The starting design is a 76-residue minibinder modelled against the bacterial protein TonB.

Target sequence: MKNNNTAPARTAPSTSTAAAKPTVTAPSGPRAISRVQPSYPARAQALRIEGTVRVKFDVSPDGRIDNLQILSAQPANMFEREVKSAMRRWRYEQGRPGTGVTMTIKFRLNGVEIN

Starting binder sequence: SLEEEIIDRFLDEFDELLDMYEDGEINFRQLARKFRRAFRNYIRNGGRRDPTRYLDDEEKEIFYELLREYYEYERQ

The binder's first helix lies against a basic helix of the target. There the binder's D15 forms salt bridges with the target's R81 and R88 and a hydrogen bond with its S85, while binder E59, on the third helix, reaches the same arginines. In the binder loop before that helix, Y54 rests on target R64 and D56 pairs with target K84.

All structures and binding outcomes here are computed, and none has been measured. Each variant makes changes to the binder and is compared with the parent, the best design so far.

## Position 59

Does E59->D make the binder less effective? No, it is predicted to be far more effective, and this variant becomes the parent. The shorter acid keeps its salt bridge to target R81 and trades target R88 for K84, while binder D12 picks up R88. The charge is the same, so the benefit probably comes from where the carboxylate sits.

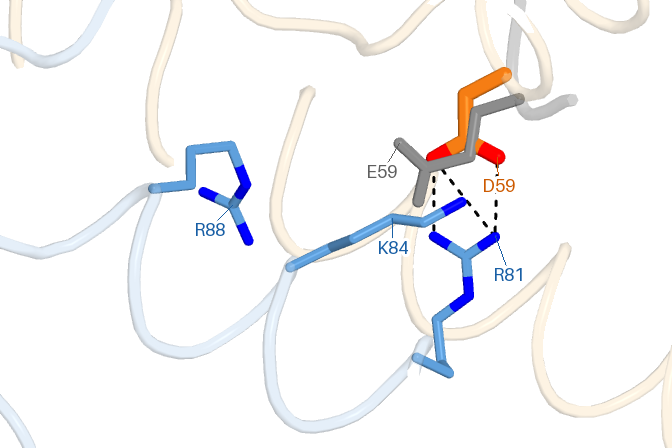
E59->D near target R81, K84 and R88, with the old side chain gray, the new one orange and target residues blue, as in all close-ups. Each close-up shows one of several predicted models, with close polar atoms joined by dashes; the text follows the consensus of the predictions, so the two can differ.

## Position 19

How does D19->R affect binding? Predicted binding improves, and the change is carried forward. Both side chains lie against target R81 from the first helix, but the aspartate also sits near the target's acidic E82. Relieving that repulsion is the likely benefit, since the arginine makes no salt bridge here.

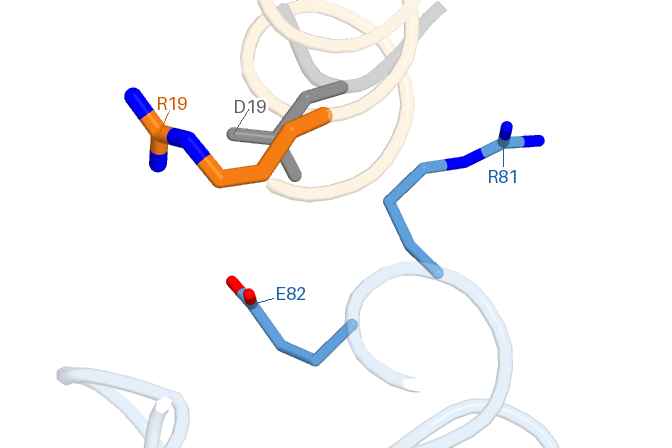
D19->R beside target R81 and E82.

## Positions 15, 22 and 54

Does D15->A/E22->W/Y54->D bind better or worse than the parent? Far worse, by prediction, with no reliable placement on the target. Alanine cannot supply D15's bonds to target R81, S85 and R88, tryptophan cannot replace E22's salt bridge to R81, and the ring lying on target R64 is gone. Any of these losses could contribute.

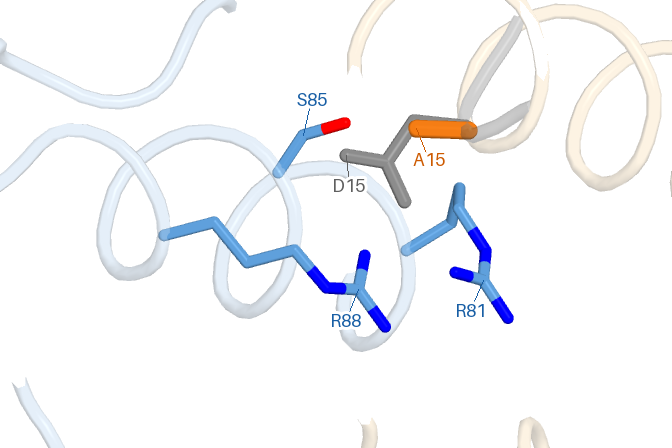
D15->A, laid onto the parent's pose, with target R81, S85 and R88.

## Positions 4, 12 and 59

Is E4->Q/D12->S/D59->Y a stronger or weaker binder? It is predicted to be much weaker, and its pose is uncertain. In the parent, E4 only grazes target R64, but D12 pairs with target R89, and D59 with target R81 and K84. Stripping acids from a surface that faces so much positive charge plausibly hurts, though their effects cannot be separated.

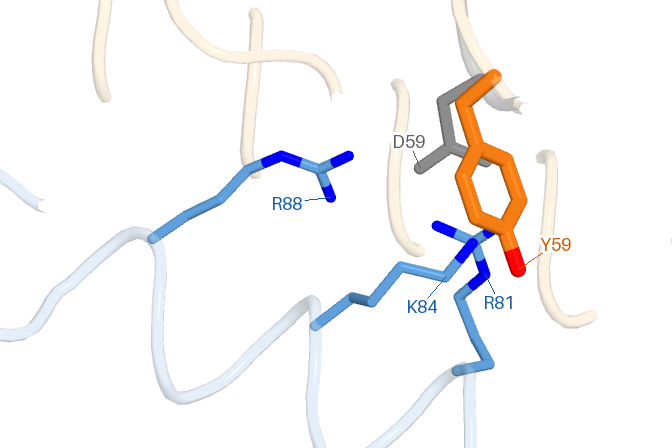
D59->Y, laid onto the parent's pose, with target R81, K84 and R88.

## Position 15

Is it true that D15->W would impair recognition of the target? True: predicted recognition falls sharply, and no dependable complex emerges. This lone change puts a large neutral ring where a small acid engages target R81, S85 and R88. Lost charge and added bulk may both matter.

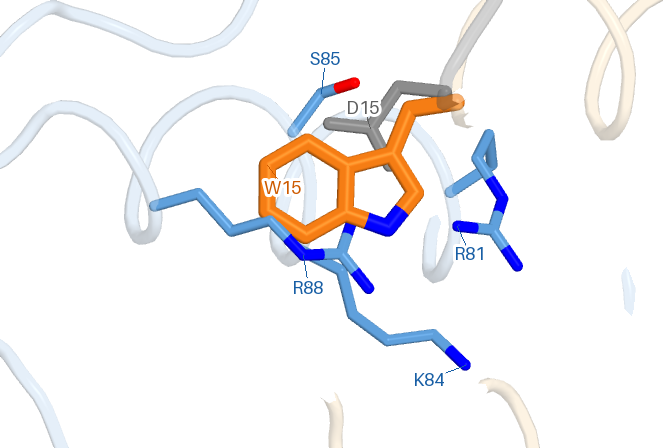
D15->W, laid onto the parent's pose, with target R81, K84, S85 and R88.

## Position 11

Does L11->F tighten or loosen the modelled complex? It loosens it. In this parent the first-helix leucine has no lasting contact, whereas phenylalanine lies against target R88. Binder E4 and D8 also gain salt bridges to target R64 and R89, respectively. These contacts look favorable and do not explain the decline.

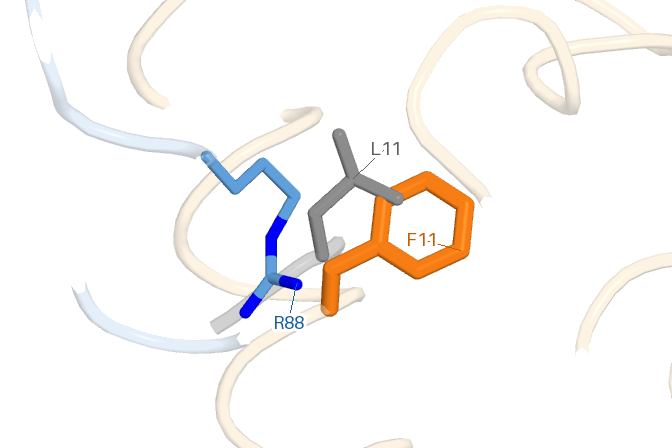
L11->F beside target R88.

## Positions 15, 58 and 59

Does D15->E/E58->D/D59->S make the binder less effective? Yes, far less in the prediction, which finds no trustworthy pose. The changes lengthen the acid facing target R81 and R88, shorten the one paired with target K84, and remove the one bridging R81 and K84. Together they probably disrupt the charge pairing along the target helix.

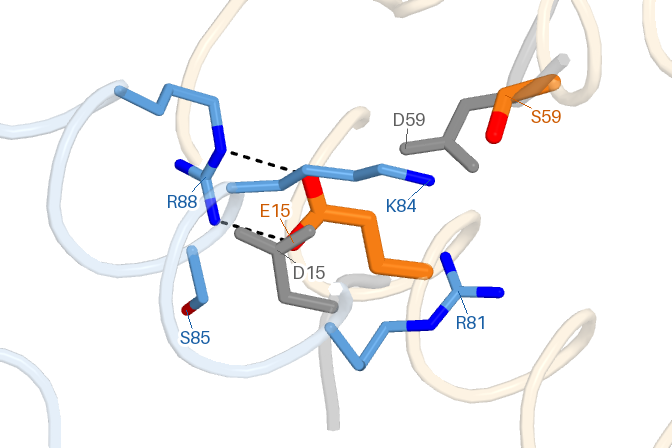
D15->E/D59->S with target R81, K84, S85 and R88.

## Position 54

What does Y54->R do to binding? Predicted binding is essentially unchanged, so the parent stays. Like the tyrosine, this loop arginine rests on target R64. It adds contact with target R88 and salt bridges to target D62 and D66, but brings positive charge close to R64. Attraction and repulsion may roughly cancel.

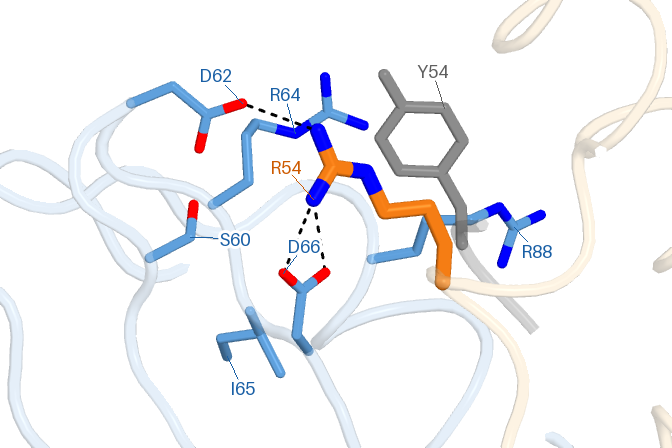
Y54->R among target S60, D62, R64, I65, D66 and R88.

## Position 3

Does E3->Q leave binding better or worse? Neither; the predictions are about equal, and the change is not kept. Neither side chain holds a contact with the target from the start of the first helix, which probably makes this charge dispensable.

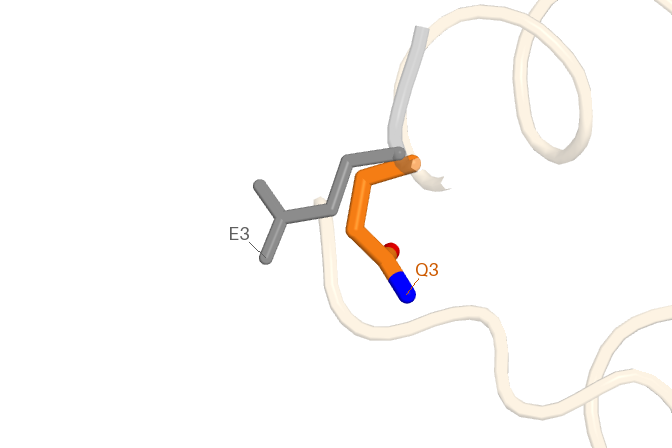
E3->Q, with no target residue close enough to draw.

## Positions 7, 11 and 54

Is I7->L/L11->F/Y54->M stronger or weaker than the parent? It is predicted to be stronger and becomes the new parent. L7 brushes target R64, and F11 lies against target R88. M54 leaves the tyrosine's place on R64 to rest on R88 and make a backbone hydrogen bond with it. Binder D8 gains a salt bridge to target R89, and binder R49 one to target D62, while D15 loses its hydrogen bond to target S85.

Arginine's long side chain offers a surface for nonpolar neighbors, and flexible methionine may suit it alongside the new ring. Since L11->F alone is unfavorable, the gain belongs to the combination.

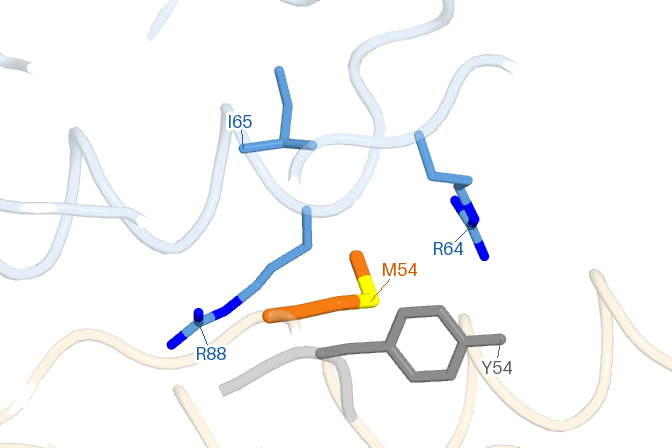
Y54->M with target R64, I65 and R88.

## Position 15

Would D15->E impair recognition? Yes, predicted recognition is greatly impaired. Glutamate keeps the salt bridges to target R81 and R88 and even restores the hydrogen bond to target S85. Elsewhere, binder E4 and D8 gain salt bridges, but binder M54 and D59 lose their bonds to R88, and binder R49 lets go of target D62. The extra methylene may displace the surrounding network, suggesting that length matters here even when charge is kept.

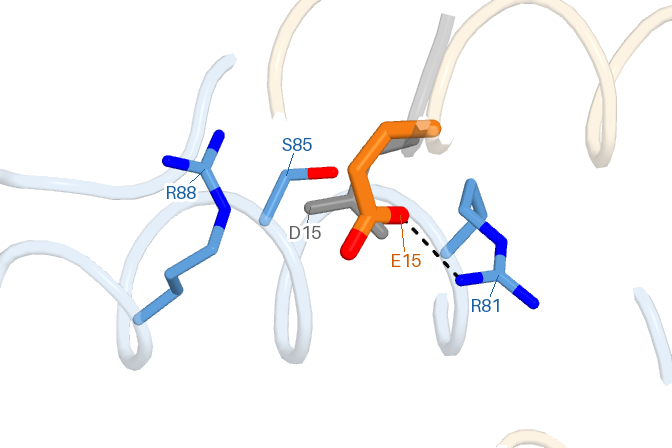
D15->E with target R81, S85 and R88.

## Position 4

Does E4->D tighten or loosen the complex? Neither; the modelled complex is about as tight, and the parent stays. Aspartate forms a salt bridge with target R64, which glutamate only skims. A pairing near the end of the helix may be too exposed to water to add much.

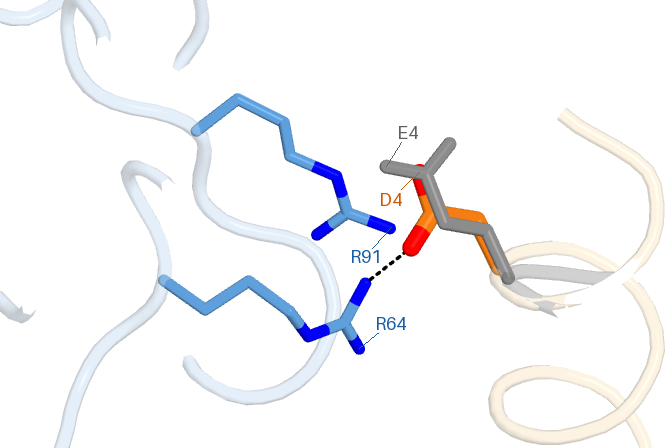
E4->D near target R64 and R91.

## Positions 21, 54 and 59

Does Y21->F/M54->Y/D59->E make the binder less effective? Yes, it is predicted to be less effective. Position 21 stays clear of the target. Y54 keeps the backbone hydrogen bond to target R88 but lies on target R64 instead. E59 loses the salt bridge to target K84, and binder D8 loses target R89. This fits the earlier preference for aspartate at 59, without isolating it.

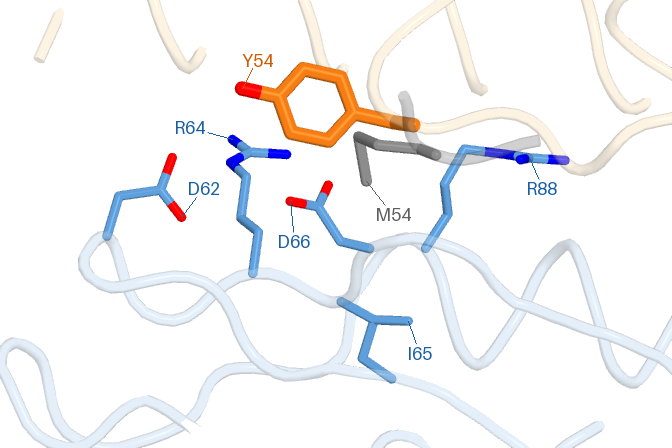
M54->Y with target D62, R64, I65, D66 and R88.

## Position 58

How does E58->D affect binding? Predicted binding stays about level, and the change is not adopted. The shorter acid on the third helix gives up the salt bridge to target K84. In the parent, binder D56 and D59 also pair with that lysine, so the contact may be redundant.

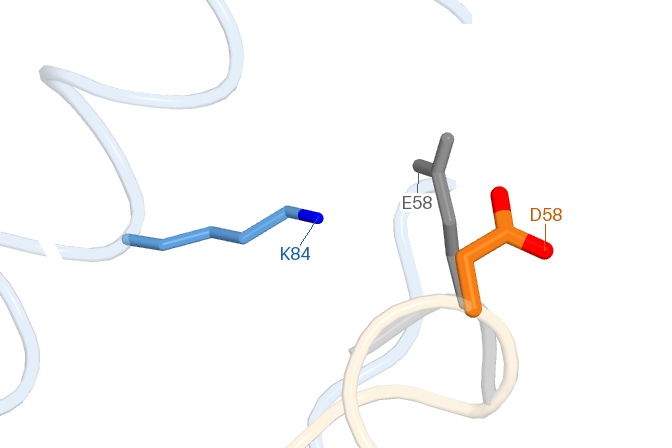
E58->D near target K84.

## Positions 54, 59 and 64

Does M54->R/D59->E/Y64->F bind better or worse than the parent? The prediction is far worse. R54 keeps its contacts with target R88 but puts positive charge near target R64, this time with no offsetting salt bridges. E59 loses target K84, and the binder's position 64 makes no stable contact either way. Binder R49 and R53 also lose their bonds to target D62 and N67. Arginine at 54 is tolerated in an earlier parent, so it cannot be assumed to cause this alone.

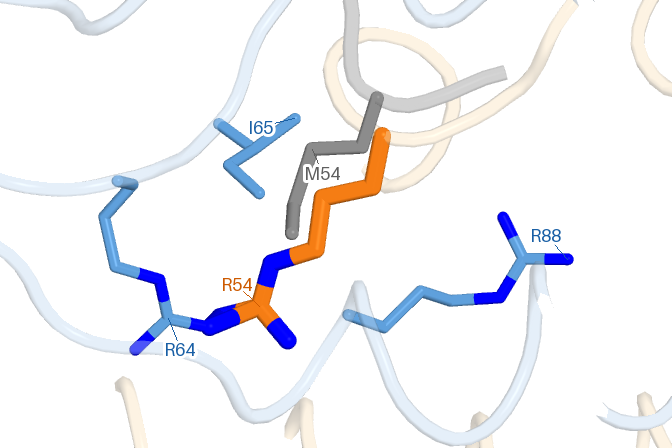
M54->R with target R64, I65 and R88.

## Positions 7, 49 and 56

Is L7->E/R49->Y/D56->K a stronger or weaker binder? It is predicted to be far weaker, with no settled pose. L7 has little contact to lose, but tyrosine cannot keep R49's salt bridge to target D62. Lysine replaces a loop acid that lies against target L68 and pairs with target K84. Repulsion from K84 is a plausible but untested contributor.

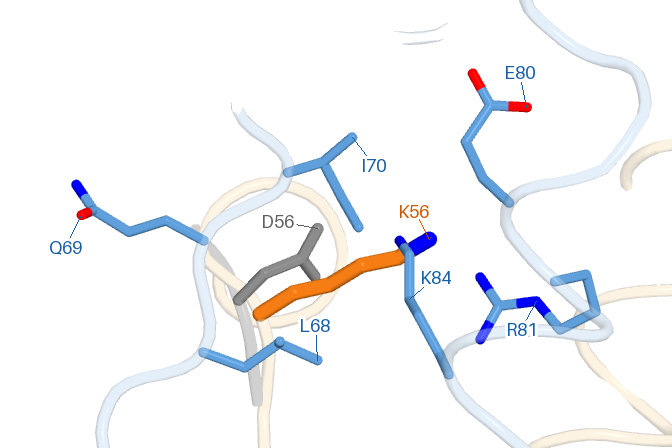
D56->K, laid onto the parent's pose, with target L68, Q69, I70, E80, R81 and K84.

## Position 11

Is it true that F11->Q would impair recognition? True, according to the prediction. Glutamine still touches target R88, and the first helix gains polar contacts, but the binder's loop residues R49, R53 and M54 lose bonds to target D62, N67 and R88, respectively. The ring may help seat this loop, a benefit that seems to depend on its neighbors, since phenylalanine is unfavorable beside I7 and Y54.

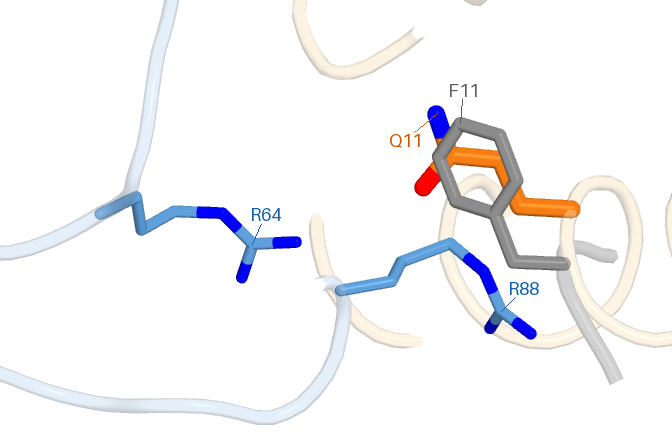
F11->Q with target R64 and R88.

## Position 59

Does D59->F tighten or loosen the modelled complex? It loosens it greatly, leaving the binder's position uncertain. In the parent, D59 forms salt bridges with target R81, K84 and R88. A neutral ring cannot replace these, which probably accounts for much of the loss.

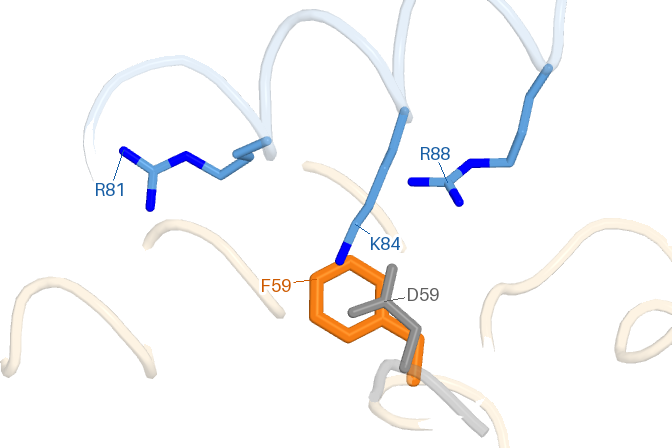
D59->F with target R81, K84 and R88.

## Position 59

Does D59->Y make the binder less effective? Yes, predicted binding declines, though less than with phenylalanine. Tyrosine rests on target K84 but makes none of the aspartate's salt bridges. Binder D15 shifts from target R81 toward R89, binder D23 picks up R81, and binder D8 loses R89. The hydroxyl may suit these polar surroundings better than a bare ring, but the contacts do not settle that.

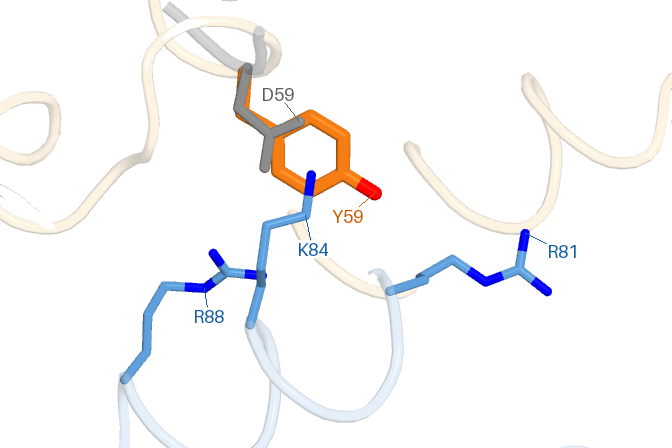
D59->Y with target R81, K84 and R88.

## What the target wants

The best design carries I7->L/L11->F/D19->R/Y54->M/E59->D. It has a confidently modelled interface and is predicted to bind far better than the start.

Final binder sequence: SLEEEILDRFFDEFDELLRMYEDGEINFRQLARKFRRAFRNYIRNGGRRDPTRMLDDEDKEIFYELLREYYEYERQ

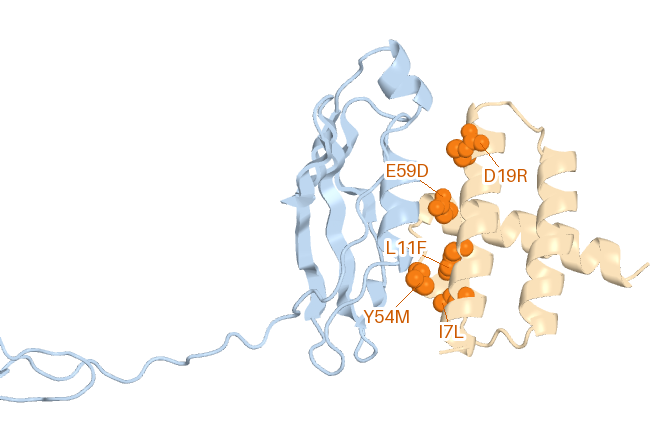
The final complex, with the target pale blue, the binder pale orange and side chains that differ from the start as orange spheres.

The predictions favor short acids facing the target's R81, K84 and R88. Aspartates at binder positions 15 and 59 carry this interface, and both glutamate and aromatic rings do worse there. Binder D8, D12, E22 and D56 add supporting salt bridges, though none is tested alone. At binder position 19, near target E82, arginine is preferred to aspartate.

The predictions also favor binder F11 and M54 against target R88, introduced together with L7, while loop residues R49 and R53 engage target D62 and D66. Binder positions 3, 4 and 58 tolerate the conservative changes tried. The main things to avoid are lengthening or neutralizing the central aspartates, and assuming that an added salt bridge will improve predicted binding.